# Mutating a nanobody against an Escherichia coli DUF4754 family protein

Target, the DUF4754 family protein: MNNHYKQLVNLLLERHSFSLAKTNGENKTAADNSLILGLSGLQRAAFCADDSEALTEINELISQMDIDGYIQPYNLAVV

Starting nanobody, numbered sequentially along the chain: EVQLVESGGGLVQAGESLRLSCAASGSTFEIYVMGWYRQPPGKQREGVAAINIDGSTRYAESVKGRFAISKANAKNTVYLQMNSLRPEDTAVYYCKVNADFGFYWGQGTQVTVSS

Computed backbone of the complex, before any changes:
Amino acid sequence: MNNHYKQLVNLLLERHSFSLAKTNGENKTAADNSLILGLSGLQRAAFCADDSEALTEINELISQMDIDGYIQPYNLAVV
Amino acid sequence: EVQLVESGGGLVQAGESLRLSCAASGSTFEIYVMGWYRQPPGKQREGVAAINIDGSTRYAESVKGRFAISKANAKNTVYLQMNSLRPEDTAVYYCKVNADFGFYWGQGTQVTVSS
């Protein structure tokens, strides 16, 4: 998956983390739903671009959130 | 619009097996992830298992080795094989799909495991 997708995923995760911290986790269901909806937008973008590698990786992120309740941010220290 | 029809729930004794099914229907759409959640009595809904379009799977630690998720692509159907059931597996089980434009839930099916 190219760095543009990774940057967008990290932005979604930053906003999710900020939203939880702002409410001390009281909005967890709404914040998780918002994160999944954001990732669904990236799925559609990858599907429309015929980018099967990105689609596969974004699908895995969604299953990680669904089952584990957590997604590890990408390490993009140089970007 | 995606419609989800769940089946296969019921009452069983500890150590027995059940197989849940969830058929997705509606307009032409691409389903990316299918899975199962459960809500035990008095607890929050939790993820159980997921299967991606490429067939890769992920399981909650509490069900690994006992539950198996699978799909029939031609039918847009996901299955949950639940073996070695325990009383703590008692819950309403929900099918969830992530598809074009969002995610969708089934109505839930009750699974009750008596000791």

All structures and binding outcomes here are computed predictions, with no measured affinities behind them.

## Design 1: E to N at position 30, S to T at position 56

The binder's E30, in CDR1, rests against target F47, while its S56, in CDR2, grazes target E60. With both mutations, predicted binding is stronger, and this design becomes the reference. N30 and T56 make the same contacts as before, so the gain has no obvious structural explanation.

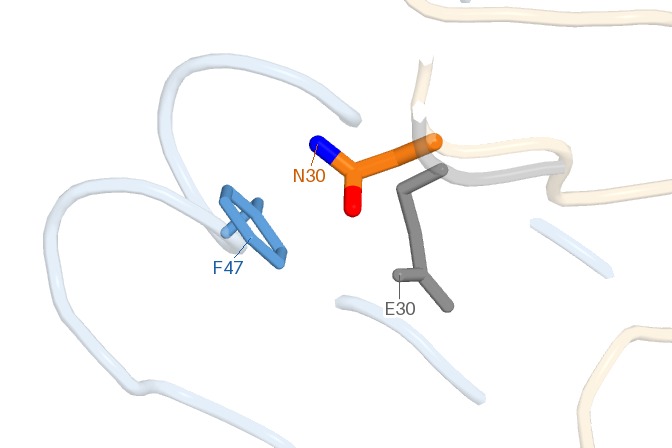
E to N at position 30 beside target F47, with the old side chain gray, the new one orange and target residues blue. These views use one predicted model apiece and draw its polar contacts as dashes; the description keeps to bonds found in a majority of the models.

## Design 2: Y to K at position 32, R to H at position 58, N to T at position 98

Binder Y32 lies against target Q43, F47 and L55. R58, in CDR2, forms salt bridges with target E60 and D68 and touches Q64 and I67. N98, in CDR3, hydrogen-bonds to target S40 and Q43 and contacts I62.

Predicted affinity is far lower than the reference's. No reliable binding pose emerges, and the damage cannot be assigned to any one mutation.

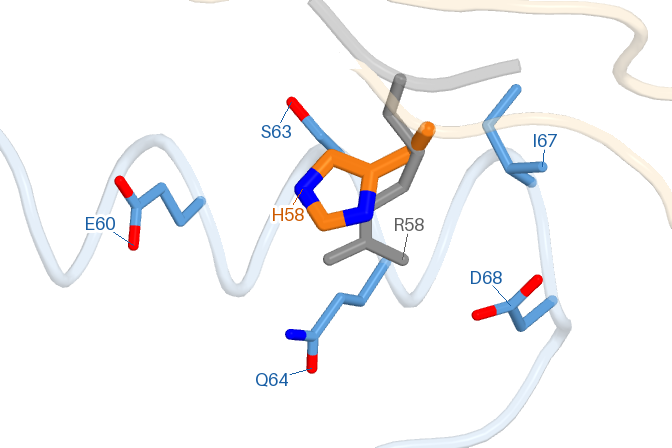
R to H at position 58, with target E60, Q64, I67 and D68.

## Design 3: R to L at position 58

Leucine replaces the arginine that bridges target E60 and D68, with nothing else changed. This design is predicted to bind far worse, and the binder cannot be placed with confidence. Leucine is hydrophobic and uncharged, so it probably makes a poor partner for these acidic residues.

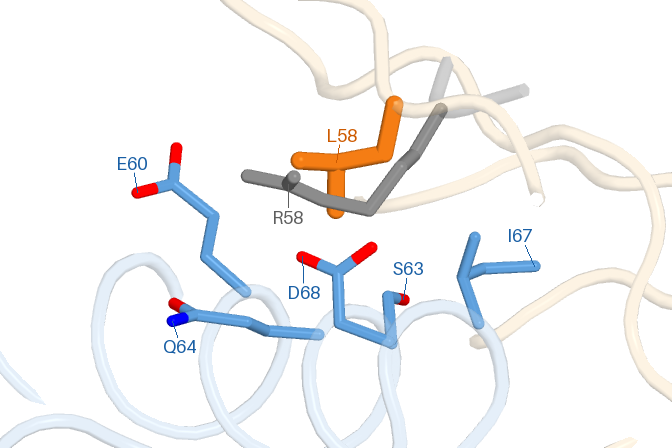
R to L at position 58, with target E60, Q64, I67 and D68.

## Design 4: N to Q at position 98, F to L at position 103

In the reference, N98 hydrogen-bonds to target S40 and Q43, and F103, also in CDR3, covers target N33, I36 and L37. The modelled interface deteriorates sharply.

Q98 keeps target S40 and I62 but loses the Q43 bond, and L103 only skims target I36 and S40. Binder V33 also loses target I62, and binder Y37 its bond to the backbone of target D66. An overlong amide, a smaller hydrophobic side chain or both could be responsible.

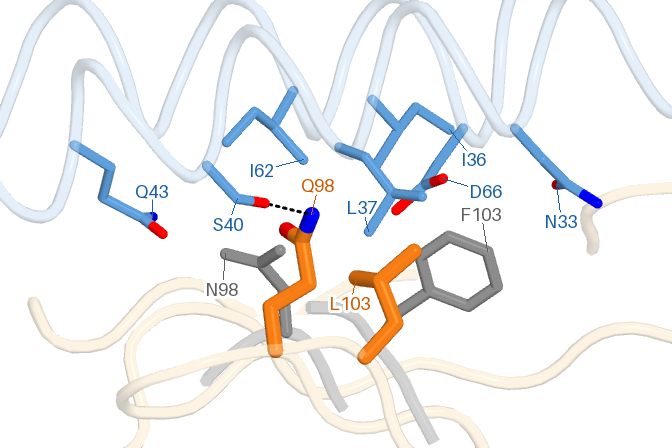
N to Q at position 98 and F to L at position 103, with target I36, L37, S40, Q43 and I62.

## Design 5: R to T at position 58, F to L at position 103

These mutations replace the arginine paired with target E60 and D68 and the ring lying on target N33, I36 and L37. Predicted binding is much weaker, with no dependable pose to inspect. Losing charge pairing and hydrophobic coverage together is a plausible cause.

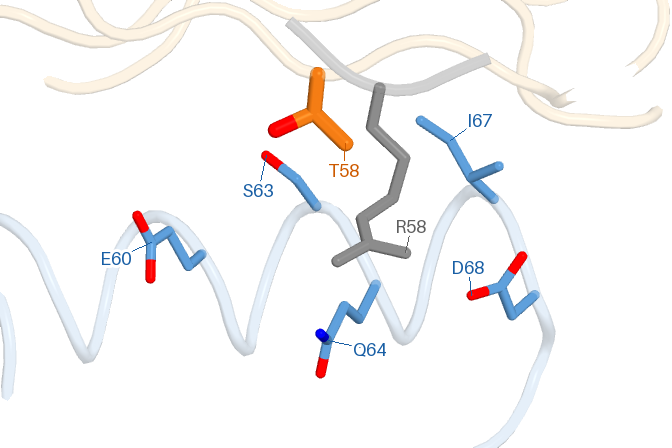
R to T at position 58, with target E60, Q64, I67 and D68.

## Design 6: R to P at position 58

Proline takes the place of R58, which reaches along target Q64 and I67 as well as forming its salt bridges. Predicted affinity decreases steeply, and the pose is again uncertain. Proline may strain the backbone, but since leucine also fares badly, the missing arginine is the simpler explanation.

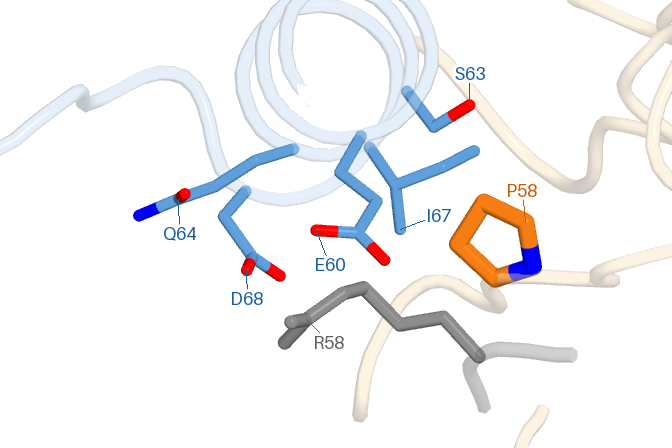
R to P at position 58, with target E60, Q64, I67 and D68.

## Design 7: N to D at position 30

The reference's N30 sits against target F47. With aspartate there, the binder is predicted to bind worse, although D30 keeps that contact. A negative charge may be unwelcome beside the aromatic ring, which would also fit the gain in design 1, where E30 is removed.

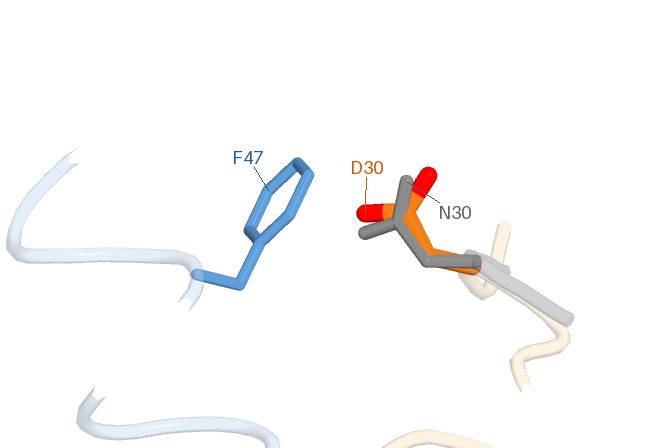
N to D at position 30, beside target F47.

## Design 8: F to S at position 29

F29, in the binder's CDR1, has no consistent contact with the target. Predicted affinity increases, and S29 joins N30 and T56 in the new reference. Serine makes no lasting contact either, so any effect is presumably indirect, perhaps through loop shape.

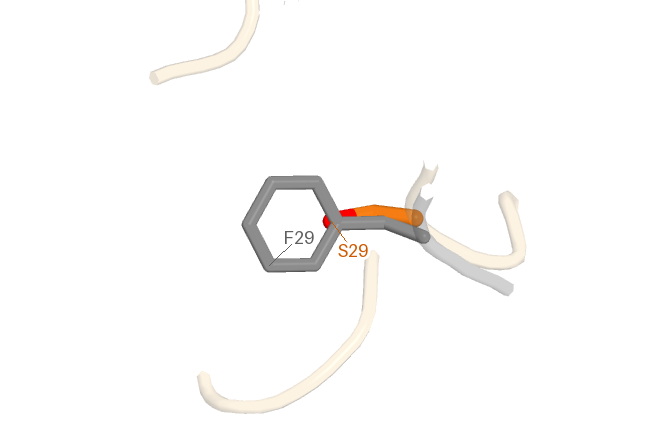
F to S at position 29, with no target residue near enough to draw.

## Design 9: T to I at position 57, D to N at position 100, G to D at position 102

Binder T57 has no regular target partner, D100 forms a salt bridge with target R44, and G102 brushes target L37 and S40. The modelled interface improves, and all three mutations enter the reference.

The new residues touch little: I57 remains disengaged, N100 grazes target R44 and D102 grazes target L37. However, binder F101 gains packing against target Q43 and F47, and binder F103 against target S40. Meanwhile N30 loosens from target F47, N52 loses its packing with target N59, and N98 its bond to target S40. Better seating of the CDR3 rings may outweigh these losses, though no single mutation can take the credit.

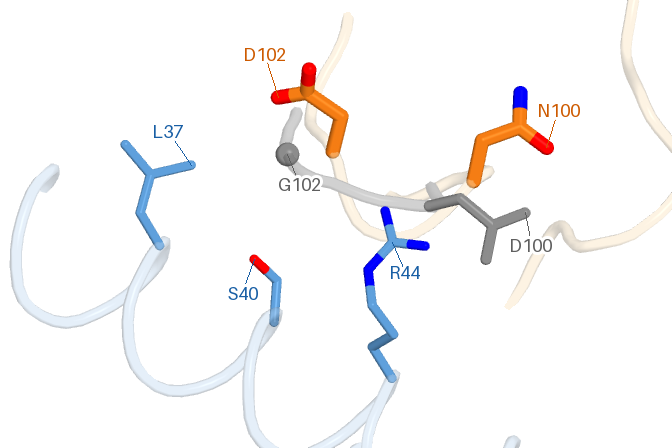
D to N at position 100 and G to D at position 102, with target L37, S40 and R44.

## Design 10: D to K at position 54, R to K at position 58

Binder D54 lightly touches target T56. In the current reference, R58 lies along target Q64 and I67 and pairs with D68. Predicted affinity is lower.

K54 settles against target T56, while K58 keeps the arginine's contacts and adds target S63. Binder N52, however, loses its hydrogen bond to target E60. That loss may matter, but either lysine could be the cause.

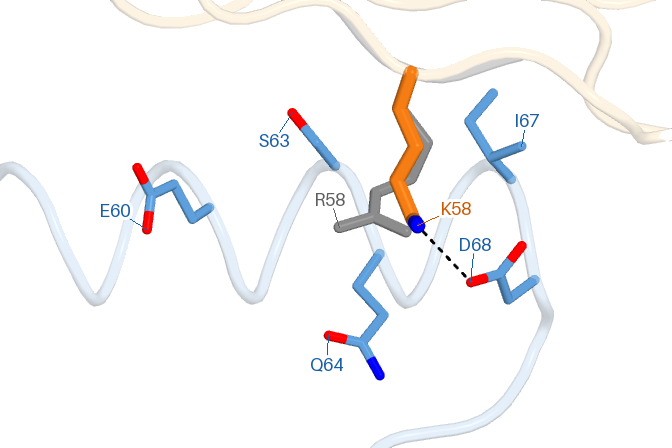
R to K at position 58, with target E60, S63, Q64, I67 and D68.

## Design 11: R to H at position 58, F to W at position 103

R58 supplies the salt bridge to target D68, and F103 nestles among target I36, L37, S40 and I62. This pair of mutations makes predicted binding far weaker.

H58 hydrogen-bonds to target E60 and S63 but does not pair with D68. W103 bonds to target S40 and reaches D66 while leaving L37, and binder V33 loses target N59. The new hydrogen bonds apparently cannot make up for the lost charge pairing and altered packing.

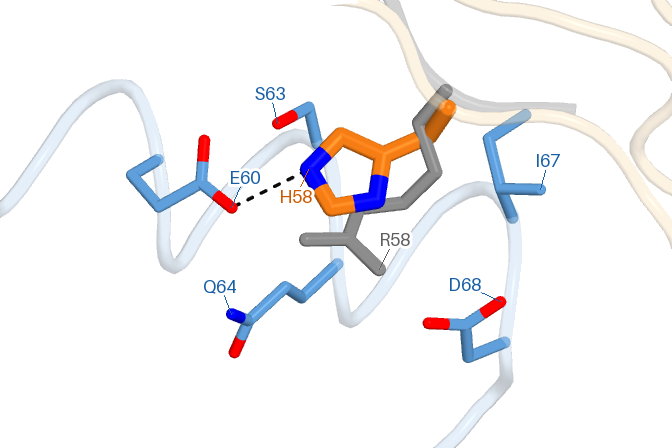
R to H at position 58, with target E60, S63, Q64, I67 and D68.

## Design 12: Y to F at position 32, D to F at position 102, F to W at position 103

Binder Y32 contacts target Q43, L55 and N59, D102 skims target L37, and F103 covers target I36, L37, S40 and I62. The modelled interface deteriorates markedly.

F32 trades target N59 for F47, and F102 only brushes target R44. Binder N30 and N52 regain packing with target F47 and N59, respectively. As in design 11, W103 gives up target L37 and V33 loses target N59. Tryptophan may be too bulky here, although it is never tested alone.

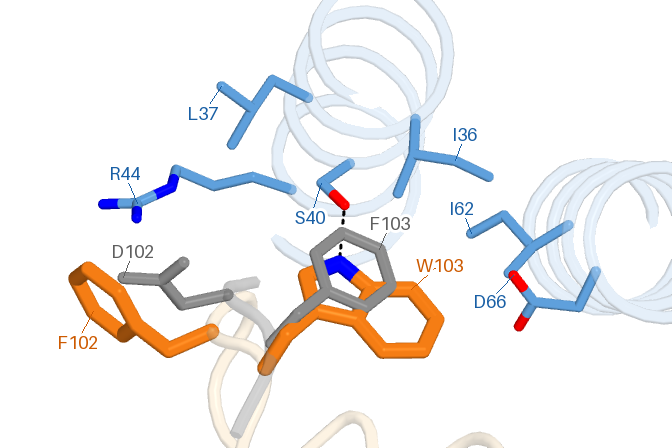
F to W at position 103 and D to F at position 102, with target I36, L37, S40, R44 and I62.

## Design 13: V to I at position 33, D to S at position 54, Y to F at position 59

Binder V33 rests on target N59, while binder D54 and Y59 make glancing contact with target T56 and I67, respectively. Predicted affinity is essentially unchanged, so the reference stays.

I33 adds target I62, S54 hydrogen-bonds to target E60, and F59 remains peripheral. Binder R58 also picks up target S63. These extra contacts bring no evident net benefit.

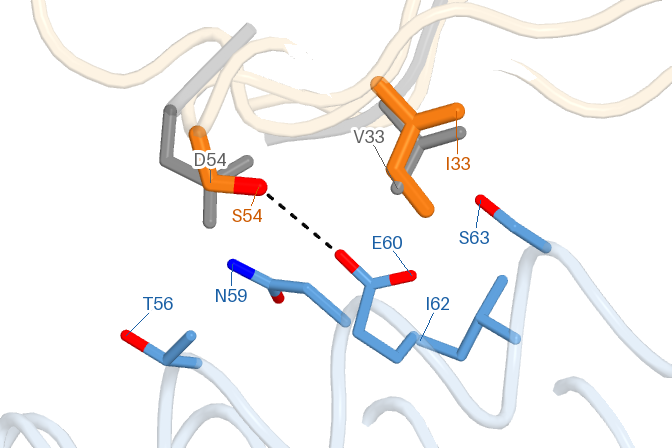
V to I at position 33 and D to S at position 54, with target T56, N59, E60 and I62.

## Design 14: I to T at position 53, D to Y at position 102

Binder I53 just reaches target N59, and D102 just reaches target L37. The design is predicted to bind worse. T53 keeps the same faint contact, and Y102 grazes target R44 instead of L37. Such small differences do not explain the decline.

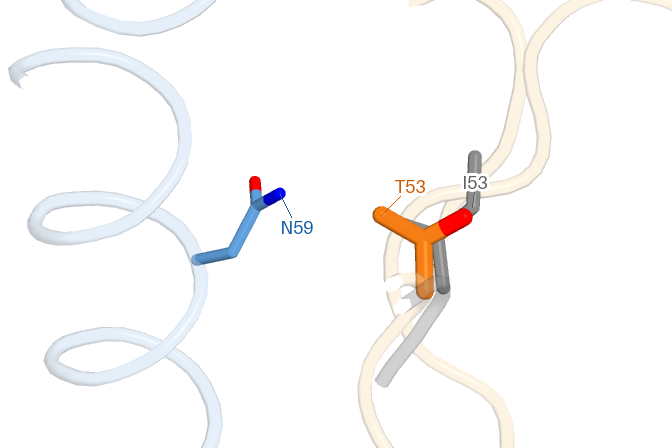
I to T at position 53, beside target N59.

## Design 15: N to T at position 98

The reference's N98 hydrogen-bonds to target Q43. With threonine as the only change, predicted affinity decreases greatly.

T98 merely skims target S40, Q43 and I62. Binder F103 also loses packing with target S40 and I62, and N52 its bond to target E60. Asparagine probably has the right reach to bond with Q43 and position the loop, consistent with the longer glutamine also missing that bond in design 4.

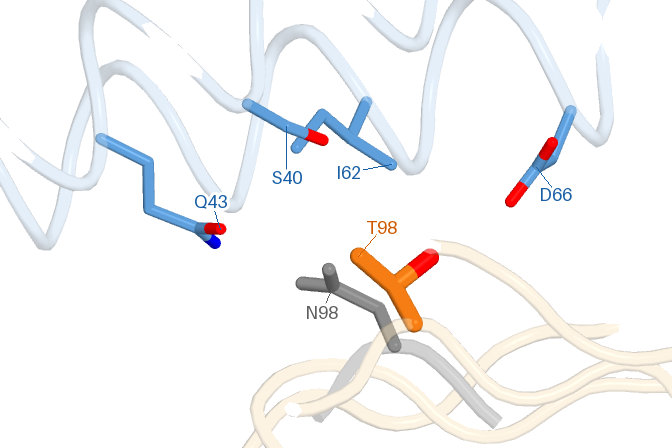
N to T at position 98, with target S40, Q43, I62 and D66.

## Design 16: N to S at position 30, T to Y at position 56

Binder N30 and T56 lightly touch target F47 and E60, respectively. Predicted binding is about the same, and neither mutation is kept.

S30 has no stable partner, while Y56 leans on target E60. Binder N52 shifts its hydrogen bond from target E60 to the backbone of N59, and R58 adds packing with target D68. These changes may roughly cancel.

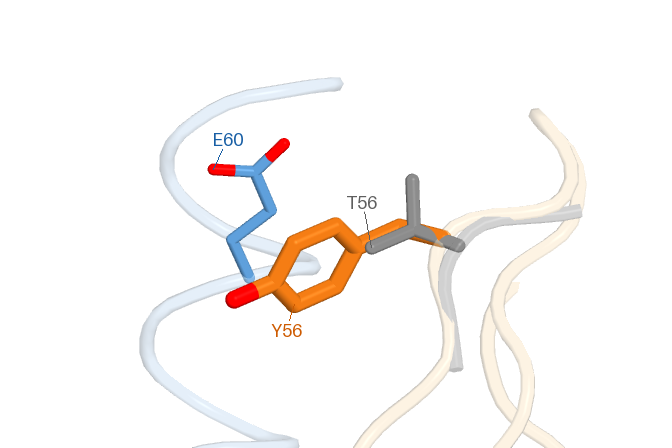
T to Y at position 56, beside target E60.

## Design 17: Y to D at position 59

The binder's Y59 makes only marginal contact with target I67. Predicted affinity holds steady, and the reference is retained. D59 touches I67 just as lightly, suggesting that this side chain contributes little to the interface.

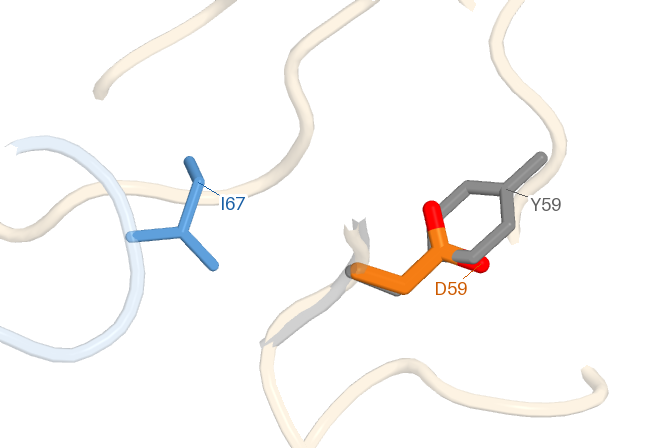
Y to D at position 59, beside target I67.

## Design 18: N to D at position 52, I to P at position 53

Binder N52 hydrogen-bonds to target E60, and I53 brushes target N59. The design is predicted to bind about as well as the reference and is not carried forward.

D52 puts a negative charge near target E60 but bonds to S63. Packing increases between P53 and target N59, V33 and target I62 and S63, and R58 and target S63. These gains may offset the repulsion.

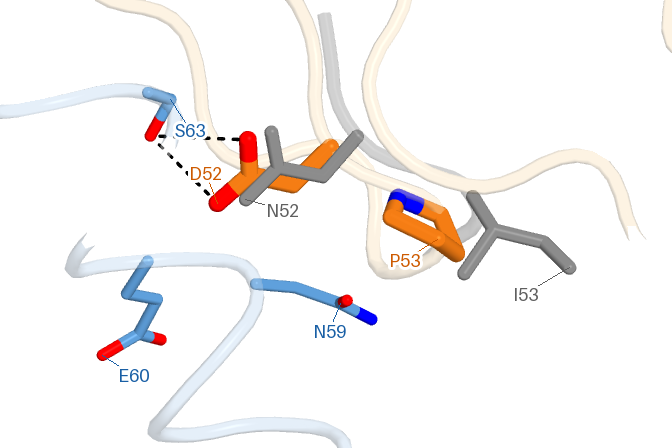
N to D at position 52 and I to P at position 53, with target N59, E60 and S63.

## The final sequence and what this target wants

The best overall is design 9: EVQLVESGGGLVQAGESLRLSCAASGSTSNIYVMGWYRQPPGKQREGVAAINIDGTIRYAESVKGRFAISKANAKNTVYLQMNSLRPEDTAVYYCKVNANFDFYWGQGTQVTVSS

It carries S29, N30, T56, I57, N100 and D102. Its predicted binding is far stronger than the starting nanobody's, and its interface is modelled with confidence.

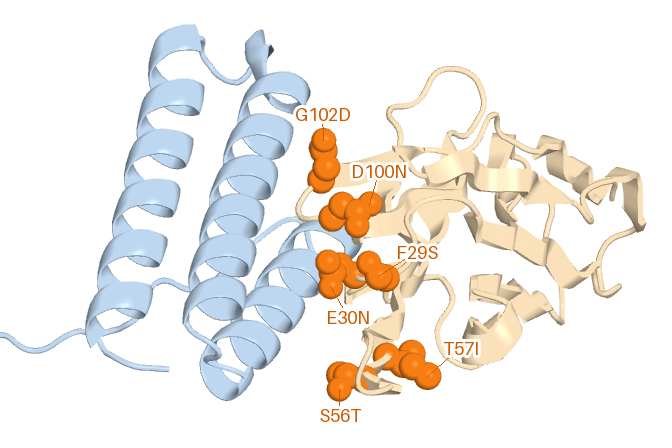
The final complex, with the target pale blue, the binder pale orange and side chains that differ from the start as orange spheres.

The predictions favor keeping the central contacts and varying their surroundings, since every retained mutation ends up with little or no target contact. The clearest preferences are at binder positions 58 and 98. Arginine at 58 offers a long, positive side chain that lies along target Q64 and I67 and pairs with D68. Asparagine at 98 offers a short amide for target Q43.

The favored interface also uses aromatic rings: F103 on target I36, L37, S40 and I62, F101 on target Q43, R44 and F47, and Y32 on target Q43, L55 and N59. Binder V33 touches target N59, and N52 bonds to target E60, though both can change in combination with other mutations at no net cost. Binder Y37 and K96 hold target D66 through hydrogen bonds and a salt bridge, and A50 meets target I67. Like F101, these last three are never mutated, so their importance is inferred from structure alone.

The predictions argue against replacing R58 or N98 and against aspartate at position 30. Less directly, they disfavor leucine or tryptophan at 103, both tested only alongside other mutations. They favor preserving the fit of these central side chains over simply adding contacts at the rim.